# Side-chain requirements of a minibinder against archaeal SRP19

The target was the archaeal signal recognition particle 19 kDa protein (SRP19): MKDYDHNIIWLDYFNKTLSRKKGRRLPKDKCVFDPSLNELIESSKAAGLQPTETDDQARYPRRSYVRSGYIILEKKSSKTKILNKISEKLVAKRAKQSK

The starting design was an 81-residue minibinder: MTPEEVEAETIVVEELHQAGRRREAYRRTRELMRAIGASEEEIEEAIRIARSYGSPDDQHEYVAYALRNIGRRYEARLRAQ

Structure prediction before any mutation:
């Protein structure tokens, strides 16, 4: 199937303002409004996942008029599991910042 | 190719993927990668990885990443001149 083993995690996967067609990959209750790449990096680290690359200038294909960016993680489990772990930390972090 | 031309062609590739014209999108991806200095081996590997994803959305997202990666290298060469 493939020889490469890494996960590309785009910031907009977690953006509550987007439809799935526009790039959101998790249910809205597992996303946050307009996340920052720094928040994604911090949440990945809190989930035990260290980014090997980051690029805050990259344009997400579904929203190419903004530079929302991505991080690269070593593939340690399925992408779905990784997204859910990061989402859990991201949502929890935002909940502590307000209400 | 100027950085602006690279960006414009990247947008065309994105539009082709979204329209479901994947064969044409991949053809233009190869041409763009070649124009910005990727070797044939590098191009073949990037396309192989992209096509290994089952989802068209995952394929499209990998292509965007690969073009960004090669494009950063190209821009660095231009600045070094």
């Amino acid at each position: 199937m493939k020889d490469y083993d890494h996960n590309i995690i785009w910031l907009d996967y977690f953006n509550k303002t987007l439809s799935r067609k526009k790039g959101r990959r998790l249910p809205k209750d597992k996303c946050v409004f307009d996340p920052s790449l720094n928040e994604l990096i911090e949440s990945s680290k809190a989930a035990g996942l260290q980014p090997t690359e980051t690029d805050d200038q990259a344009r997400y294909p579904r929203r190419s008029y903004v530079r929302s960016g991505y991080i690269i993680l070593e593939k340690k489990s399925s992408k779905t599991k990784i997204l859910n772990k990061i989402s859990e930390k991201l949502v929890a972090k935002r909940a502590k910042q307000s209400k | 190719m100027t950085p602006e031309e690279v960006e414009a062609e990247t947008i065309v590739v994105e539009e082709l993927h979204q329209a479901g014209r994947r064969r044409e999108a991949y053809r233009r991806t190869r041409e763009l990668m070649r124009a910005i200095g990727a070797s044939e081996e590098e191009i073949e590997e990037a396309i192989r990885i992209a096509r290994s994803y089952g989802s068209p959305d995952d394929q499209h997202e990998y292509v965007a990443y690969a073009l960004r990666n090669i494009g950063r290298r190209y821009e660095a060469r231009l600045r070094a001149q």

The site combined a strand surface, bearing target Ile8, Trp10, Glu53, Asp55, Tyr70 and Ile72, with a loop that included Gln57 to Ser64. Target Tyr13 and Arg25 offered further polar partners. Binder helix 4 supplied most of the contacts, while helix 1 met the loop and helix 3 touched target Tyr4.

All structures and binding outcomes here were predictions from modelled interfaces, not measurements. Each mutant was made from, and compared with, the best design so far, termed the template.

## Helix 4 and its charged partners

The first mutant combined Asp57Trp with Tyr62Ser. Binder Asp57 had formed a salt bridge with target Arg62, and Tyr62 had rested against target Ile8. The mutant ranked lower, and its position on the target was uncertain. Losing either the charge pair or the aromatic cover over Ile8 could have been responsible.

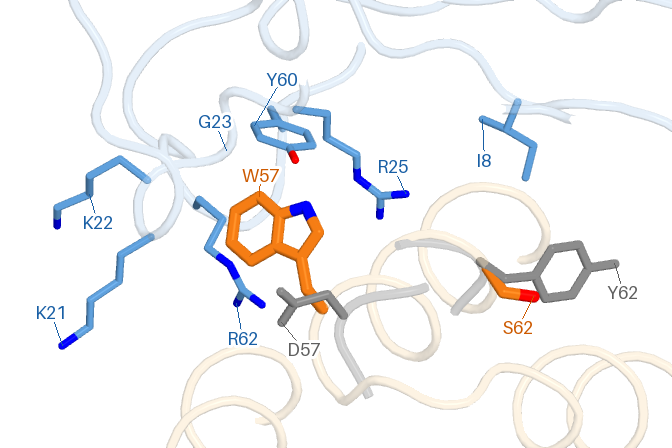
Asp57Trp and Tyr62Ser are overlaid on the template's pose near target Ile8, Arg25 and Arg62, with old side chains gray, new ones orange and target residues blue. In every panel, a dashed line is a polar contact in that particular model; some don't hold up in repeat predictions, and the text doesn't count them.

Arg48Lys and Arg68Leu altered a residue that only grazed the target's N-terminus and one that paired with target Asp55 and touched Ala58, respectively. Computed binding went down, with no reliable placement of the binder. Leucine cannot bond to a carboxylate, making position 68 the likelier cause, although the edits were not separated.

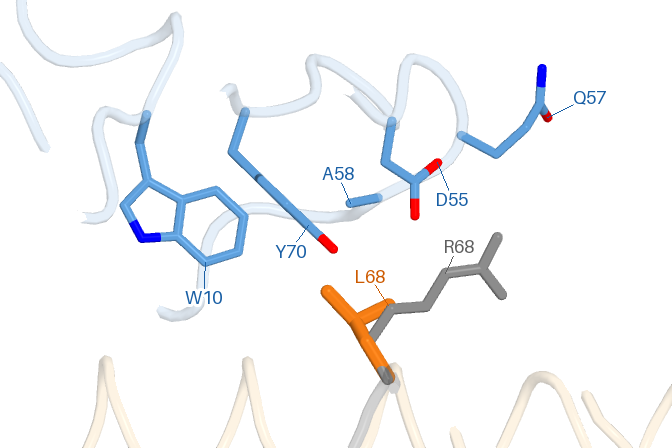
Arg68Leu is shown with target Trp10, Asp55, Ala58 and Tyr70.

Arg48Tyr changed the same peripheral arginine, this time alongside Asp57Gln, which replaced the partner of target Arg62. The pair was predicted to be deleterious. No dependable contacts could be assigned, but a neutral amide cannot sustain a salt bridge, which may have contributed.

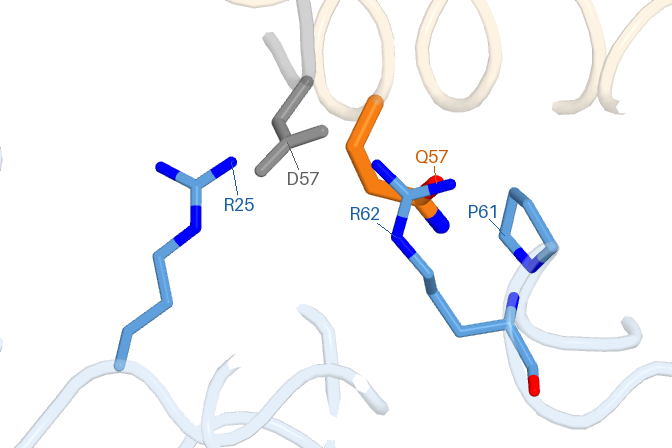
Asp57Gln is overlaid on the template's pose beside target Arg25, Pro61 and Arg62.

Arg68Lys and Arg72Ile replaced the binder arginines that converged on target Asp55; Arg72 had also hydrogen-bonded to target Tyr70. The result was a predicted loss, and the complex was poorly defined. Lysine retained a positive charge, but perhaps could not satisfy this acidic patch with a nonpolar neighbour at 72.

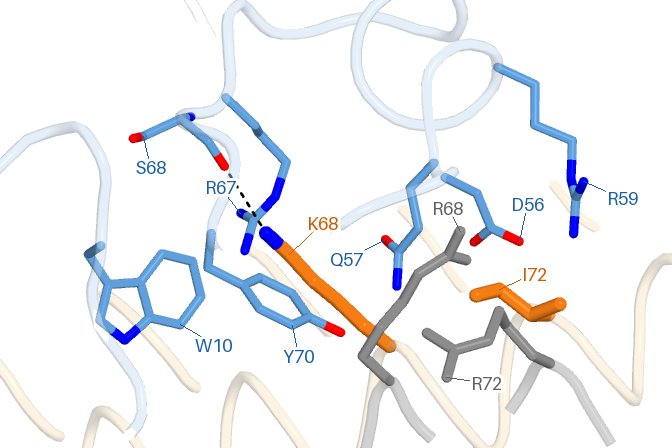
Arg68Lys and Arg72Ile appear with target Trp10, Gln57, Arg67 and Tyr70.

In the next mutant, Tyr62Trp enlarged the ring lying against target Ile8, and Arg68Met removed a charge facing target Asp55. By the model, this design was less likely to bind. Its docking remained unresolved, so crowding by the indole and loss of the polar contact were both possible explanations.

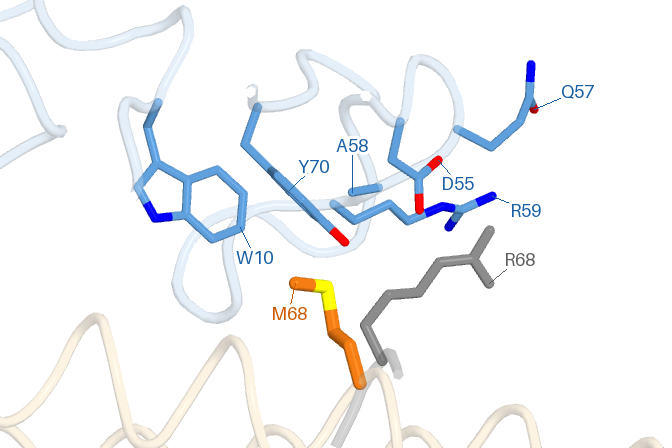
Arg68Met is drawn among target Trp10, Asp55, Ala58 and Tyr70.

Glu61Asp was paired with Arg68Gly, which deleted a side chain serving target Asp55. Binder Glu61 had lain against target Trp10, hydrogen-bonded to Tyr13 and Tyr60, and formed a salt bridge with Arg25. The mutant ranked lower and lacked a trustworthy binding mode. Aspartate may have been too short for that network, while glycine could have destabilized the helix. The starting design remained the template.

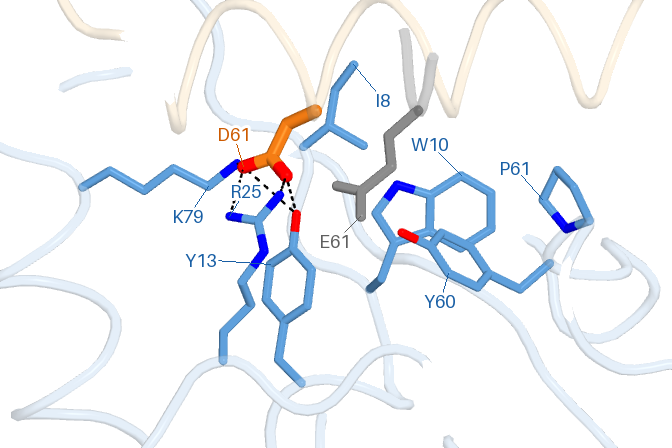
Glu61Asp is shown with target Trp10, Tyr13, Arg25 and Tyr60.

## Around target Pro61 and the strand surface

Glu14Asn in helix 1 and His60Trp in helix 4 changed residues that both leaned on target Pro61. Computed binding rose sharply, and the template took on both edits. Each new side chain kept the proline contact, and Asn14 also reached target Ser64. Elsewhere, binder Glu7 gained a salt bridge with target Arg67, while binder Tyr65 and Arg68 settled against target Glu53 and Asp55, respectively. A broad indole plausibly suited the proline ring, and a small amide the serine, but neither edit could be credited alone.

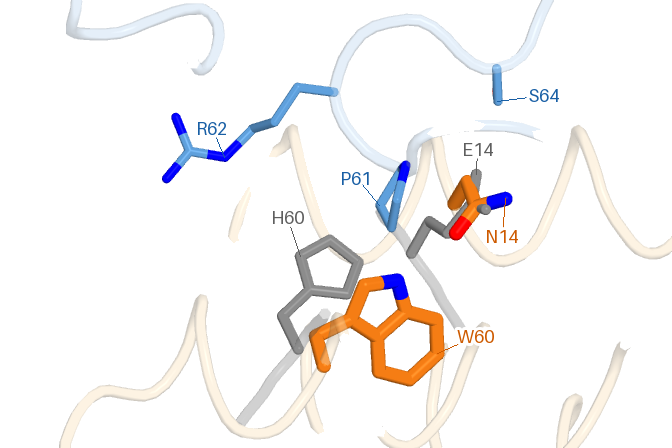
Glu14Asn and His60Trp are shown beside target Pro61, Arg62 and Ser64.

Tyr65Arg replaced a ring that covered target Ile8, Tyr70 and Ile72 and hydrogen-bonded to Glu53. The predicted loss was large, and the binder could not be placed with confidence. Although arginine might have paired with Glu53, its charge probably fitted poorly on this mostly hydrophobic surface.

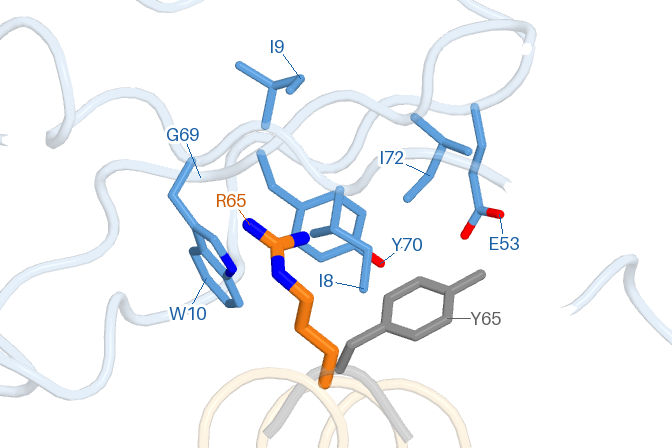
Tyr65Arg is overlaid on the template's pose near target Ile8, Glu53, Tyr70 and Ile72.

Ala64Val and Arg68Tyr came next. Binder Ala64 had nestled against target Trp10 and Pro61, while Arg68 engaged target Asp55 and Ala58. This mutant ranked far lower. Val64 retained only Pro61, and Tyr68 left Asp55, contacting target Trp10, Ala58 and the backbone of Arg59. Binder Glu61 gained a salt bridge with target Arg62. The cost may have come from the branched valine, which suits helices less well than alanine, from the lost Asp55 contact, or from both.

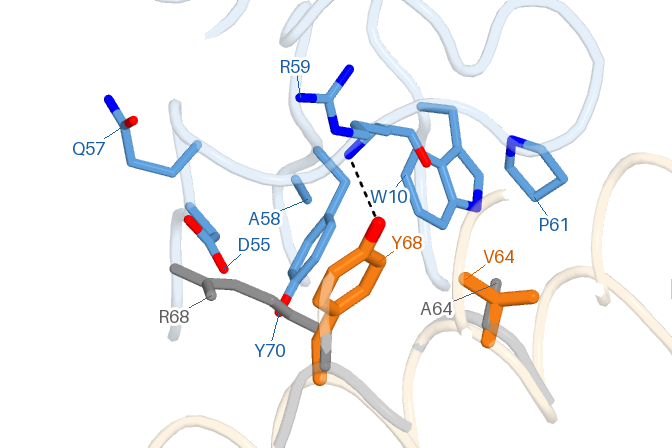
Ala64Val and Arg68Tyr appear with target Trp10, Asp55, Arg59 and Pro61.

Ile11Thr altered a residue touching target Arg59 and Tyr65, while Glu61Ile removed the carboxylate that engaged target Tyr13, Arg25 and Tyr60. Together they were predicted to be strongly deleterious, leaving no well-defined complex. Isoleucine could make none of glutamate's polar bonds, a likely cause, although reduced hydrophobic contact at position 11 may have added to it.

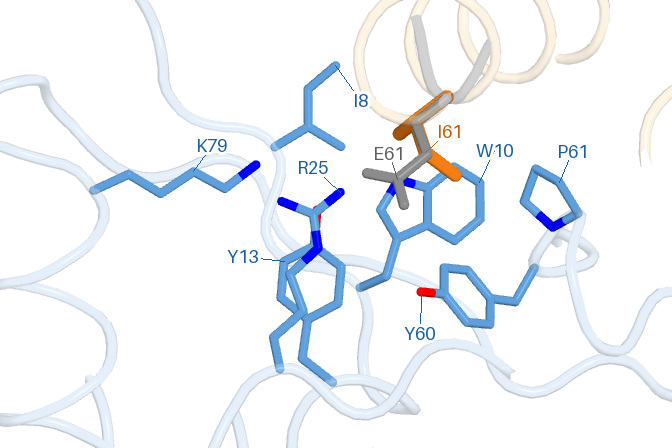
Glu61Ile is overlaid on the template's pose among target Trp10, Tyr13, Arg25 and Tyr60.

## The acidic patch and the adjoining loop

Arg68Tyr was then combined with Arg72Asn. Both arginines had formed salt bridges with target Asp55, and Arg72 also engaged target Glu53 and Tyr70. Computed binding fell. Here Tyr68 hydrogen-bonded to Asp55 and lay against target Gln57, Ala58 and Tyr70, but Asn72 found no lasting partner. Binder Asp58 gained a salt bridge with target Lys79, while Ala64 lost touch with target Trp10. The short, neutral side chain at 72 was a plausible liability.

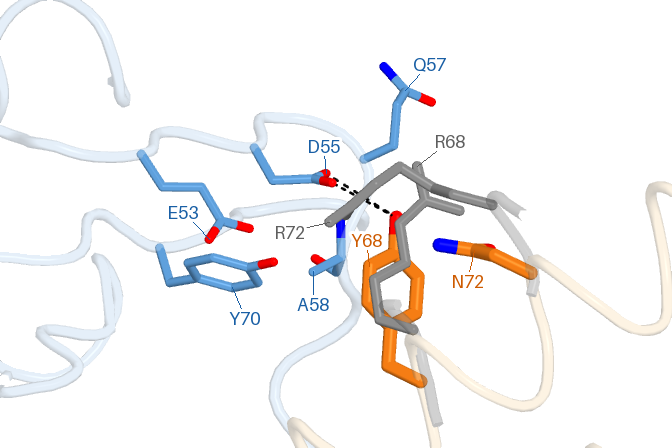
Arg68Tyr and Arg72Asn are drawn with target Glu53, Asp55, Gln57 and Tyr70.

Asn14Leu exchanged the amide beside target Pro61 and Ser64 for a hydrocarbon of similar size. The model rated this mutant far less likely to bind. Leu14 kept the proline contact but lost the serine, and binder Trp60 now touched target Arg62. Since the original glutamate had also lacked the Ser64 contact, the position seemed to prefer a short, neutral, polar group.

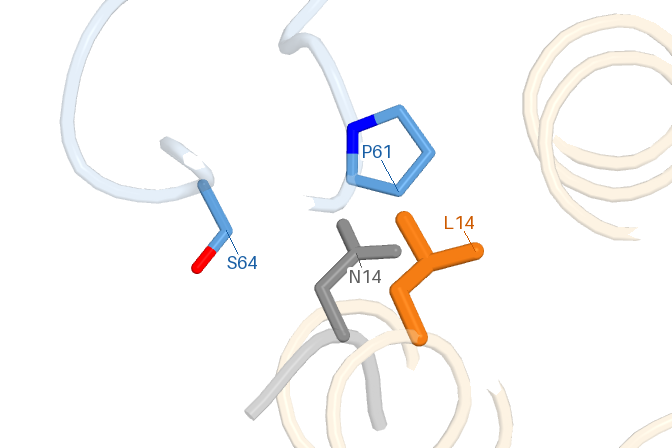
Asn14Leu is shown next to target Pro61 and Ser64.

Arg68His was tested alone. The arginine had contacted target Asp55 and Ala58, but also lay near the like charge of target Arg67. The edit was predicted to be beneficial and entered the template. His68 hydrogen-bonded to Asp55 and fitted against target Gln57 and Ala58. Binder Glu7 lost its bridge to Arg67 and lay against target Arg59, and binder Ala64 parted from target Trp10. Histidine probably eased the repulsion while keeping a polar bond. Tyrosine had made similar contacts, but only in a mutant that also lacked the charge at 72.

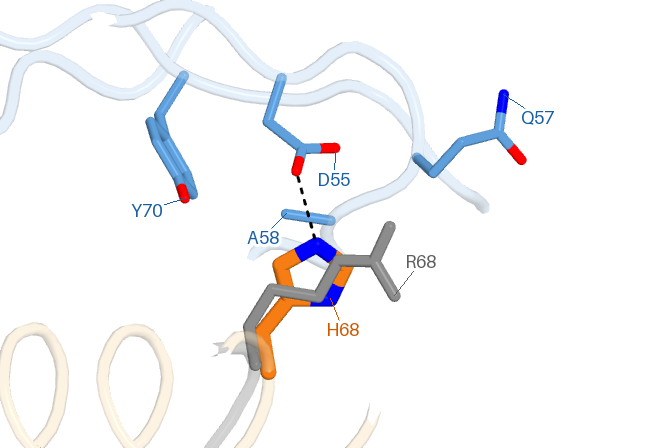
Arg68His appears with target Asp55, Gln57, Ala58 and Tyr70.

## The centre and rim of the interface

Tyr65Ile substituted an aliphatic side chain for the ring that spanned target Ile8, Tyr70 and Ile72 and bonded to Glu53. It was predicted to be neutral, so the template kept tyrosine. Ile65 contacted target Ile8, Trp10 and Tyr70. Binder Glu61 lost target Tyr60, whereas binder Gln18, Ser52 and Tyr53 gained contacts with target Arg62, Asp3 and Ile8, respectively. Set beside the arginine result, this suggested that hydrophobicity mattered more at 65 than the hydroxyl, although the surrounding shifts may have compensated.

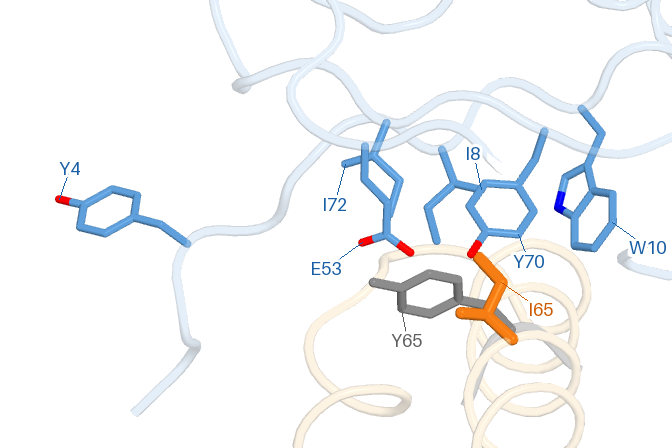
Tyr65Ile is shown among target Ile8, Trp10, Glu53, Tyr70 and Ile72.

Glu61Val changed only the glutamate that lay against target Trp10 and bonded to Tyr13, Arg25 and Tyr60. Computed binding dropped steeply, and no reliable arrangement of the chains emerged. In keeping with the paired mutants carrying aspartate or isoleucine, this site appeared to need both a carboxylate and the reach of glutamate.

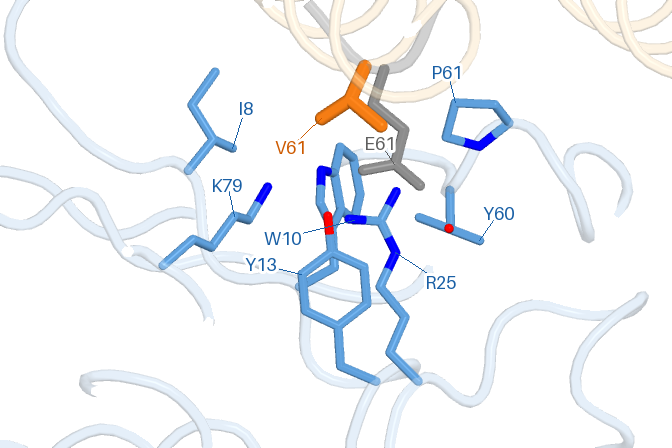
Glu61Val is drawn with target Trp10, Tyr13, Arg25 and Tyr60.

Glu7Leu and Arg72Lys replaced the salt-bridge partners of target Arg59 and Asp55, respectively. The mutant ranked higher, and both edits were carried into the template. Leu7 rested against Arg59, and Lys72 preserved the bridge to Asp55. Hydrogen bonds appeared from binder Asn14 to target Ser64 and from binder Tyr53 to the backbone of target His6, and binder Asp58 paired with target Lys79. Leucine may have suited the aliphatic stem of Arg59, but the individual contributions were not resolved.

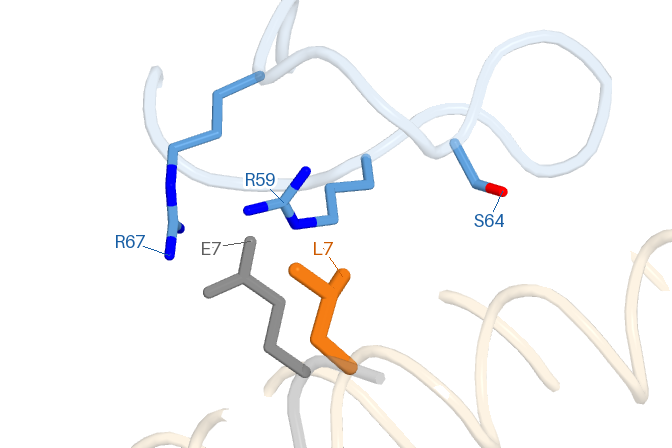
Glu7Leu is shown near target Arg59, Ser64 and Arg67.

## The interface as a whole

The best design carried Glu7Leu, Glu14Asn, His60Trp, Arg68His and Arg72Lys, and ranked far higher than the start: MTPEEVLAETIVVNELHQAGRRREAYRRTRELMRAIGASEEEIEEAIRIARSYGSPDDQWEYVAYALHNIGKRYEARLRAQ

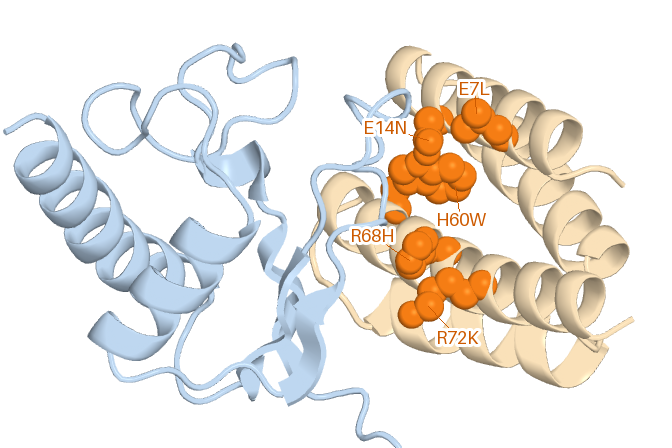
The whole final complex is shown with the target pale blue, the binder pale orange and the side chains that differ from the start as orange spheres.

The predictions favored a binder anchored by helix 4, with glutamate at 61 to engage target Tyr13, Arg25 and Tyr60, and tyrosine or isoleucine at 65 to cover the hydrophobic strand surface. Around target Pro61 and Ser64, they favored asparagine at 14 together with tryptophan at 60. Target Asp55 was best served by histidine at 68, a compact hydrogen-bonding residue, and a long cation at 72. Leucine at 7, tested only with lysine at 72, showed that the salt bridge to target Arg59 was dispensable in the model.

Retaining binder Asp57, Tyr62 and the small Ala64 was also favored, on the weaker evidence of paired edits. The clearest changes to avoid, by the predictions, were a nonpolar residue at 61, leucine at 14 and arginine at 65. Mutants that gave up a polar contact with target Asp55 from either 68 or 72 also consistently ranked lower.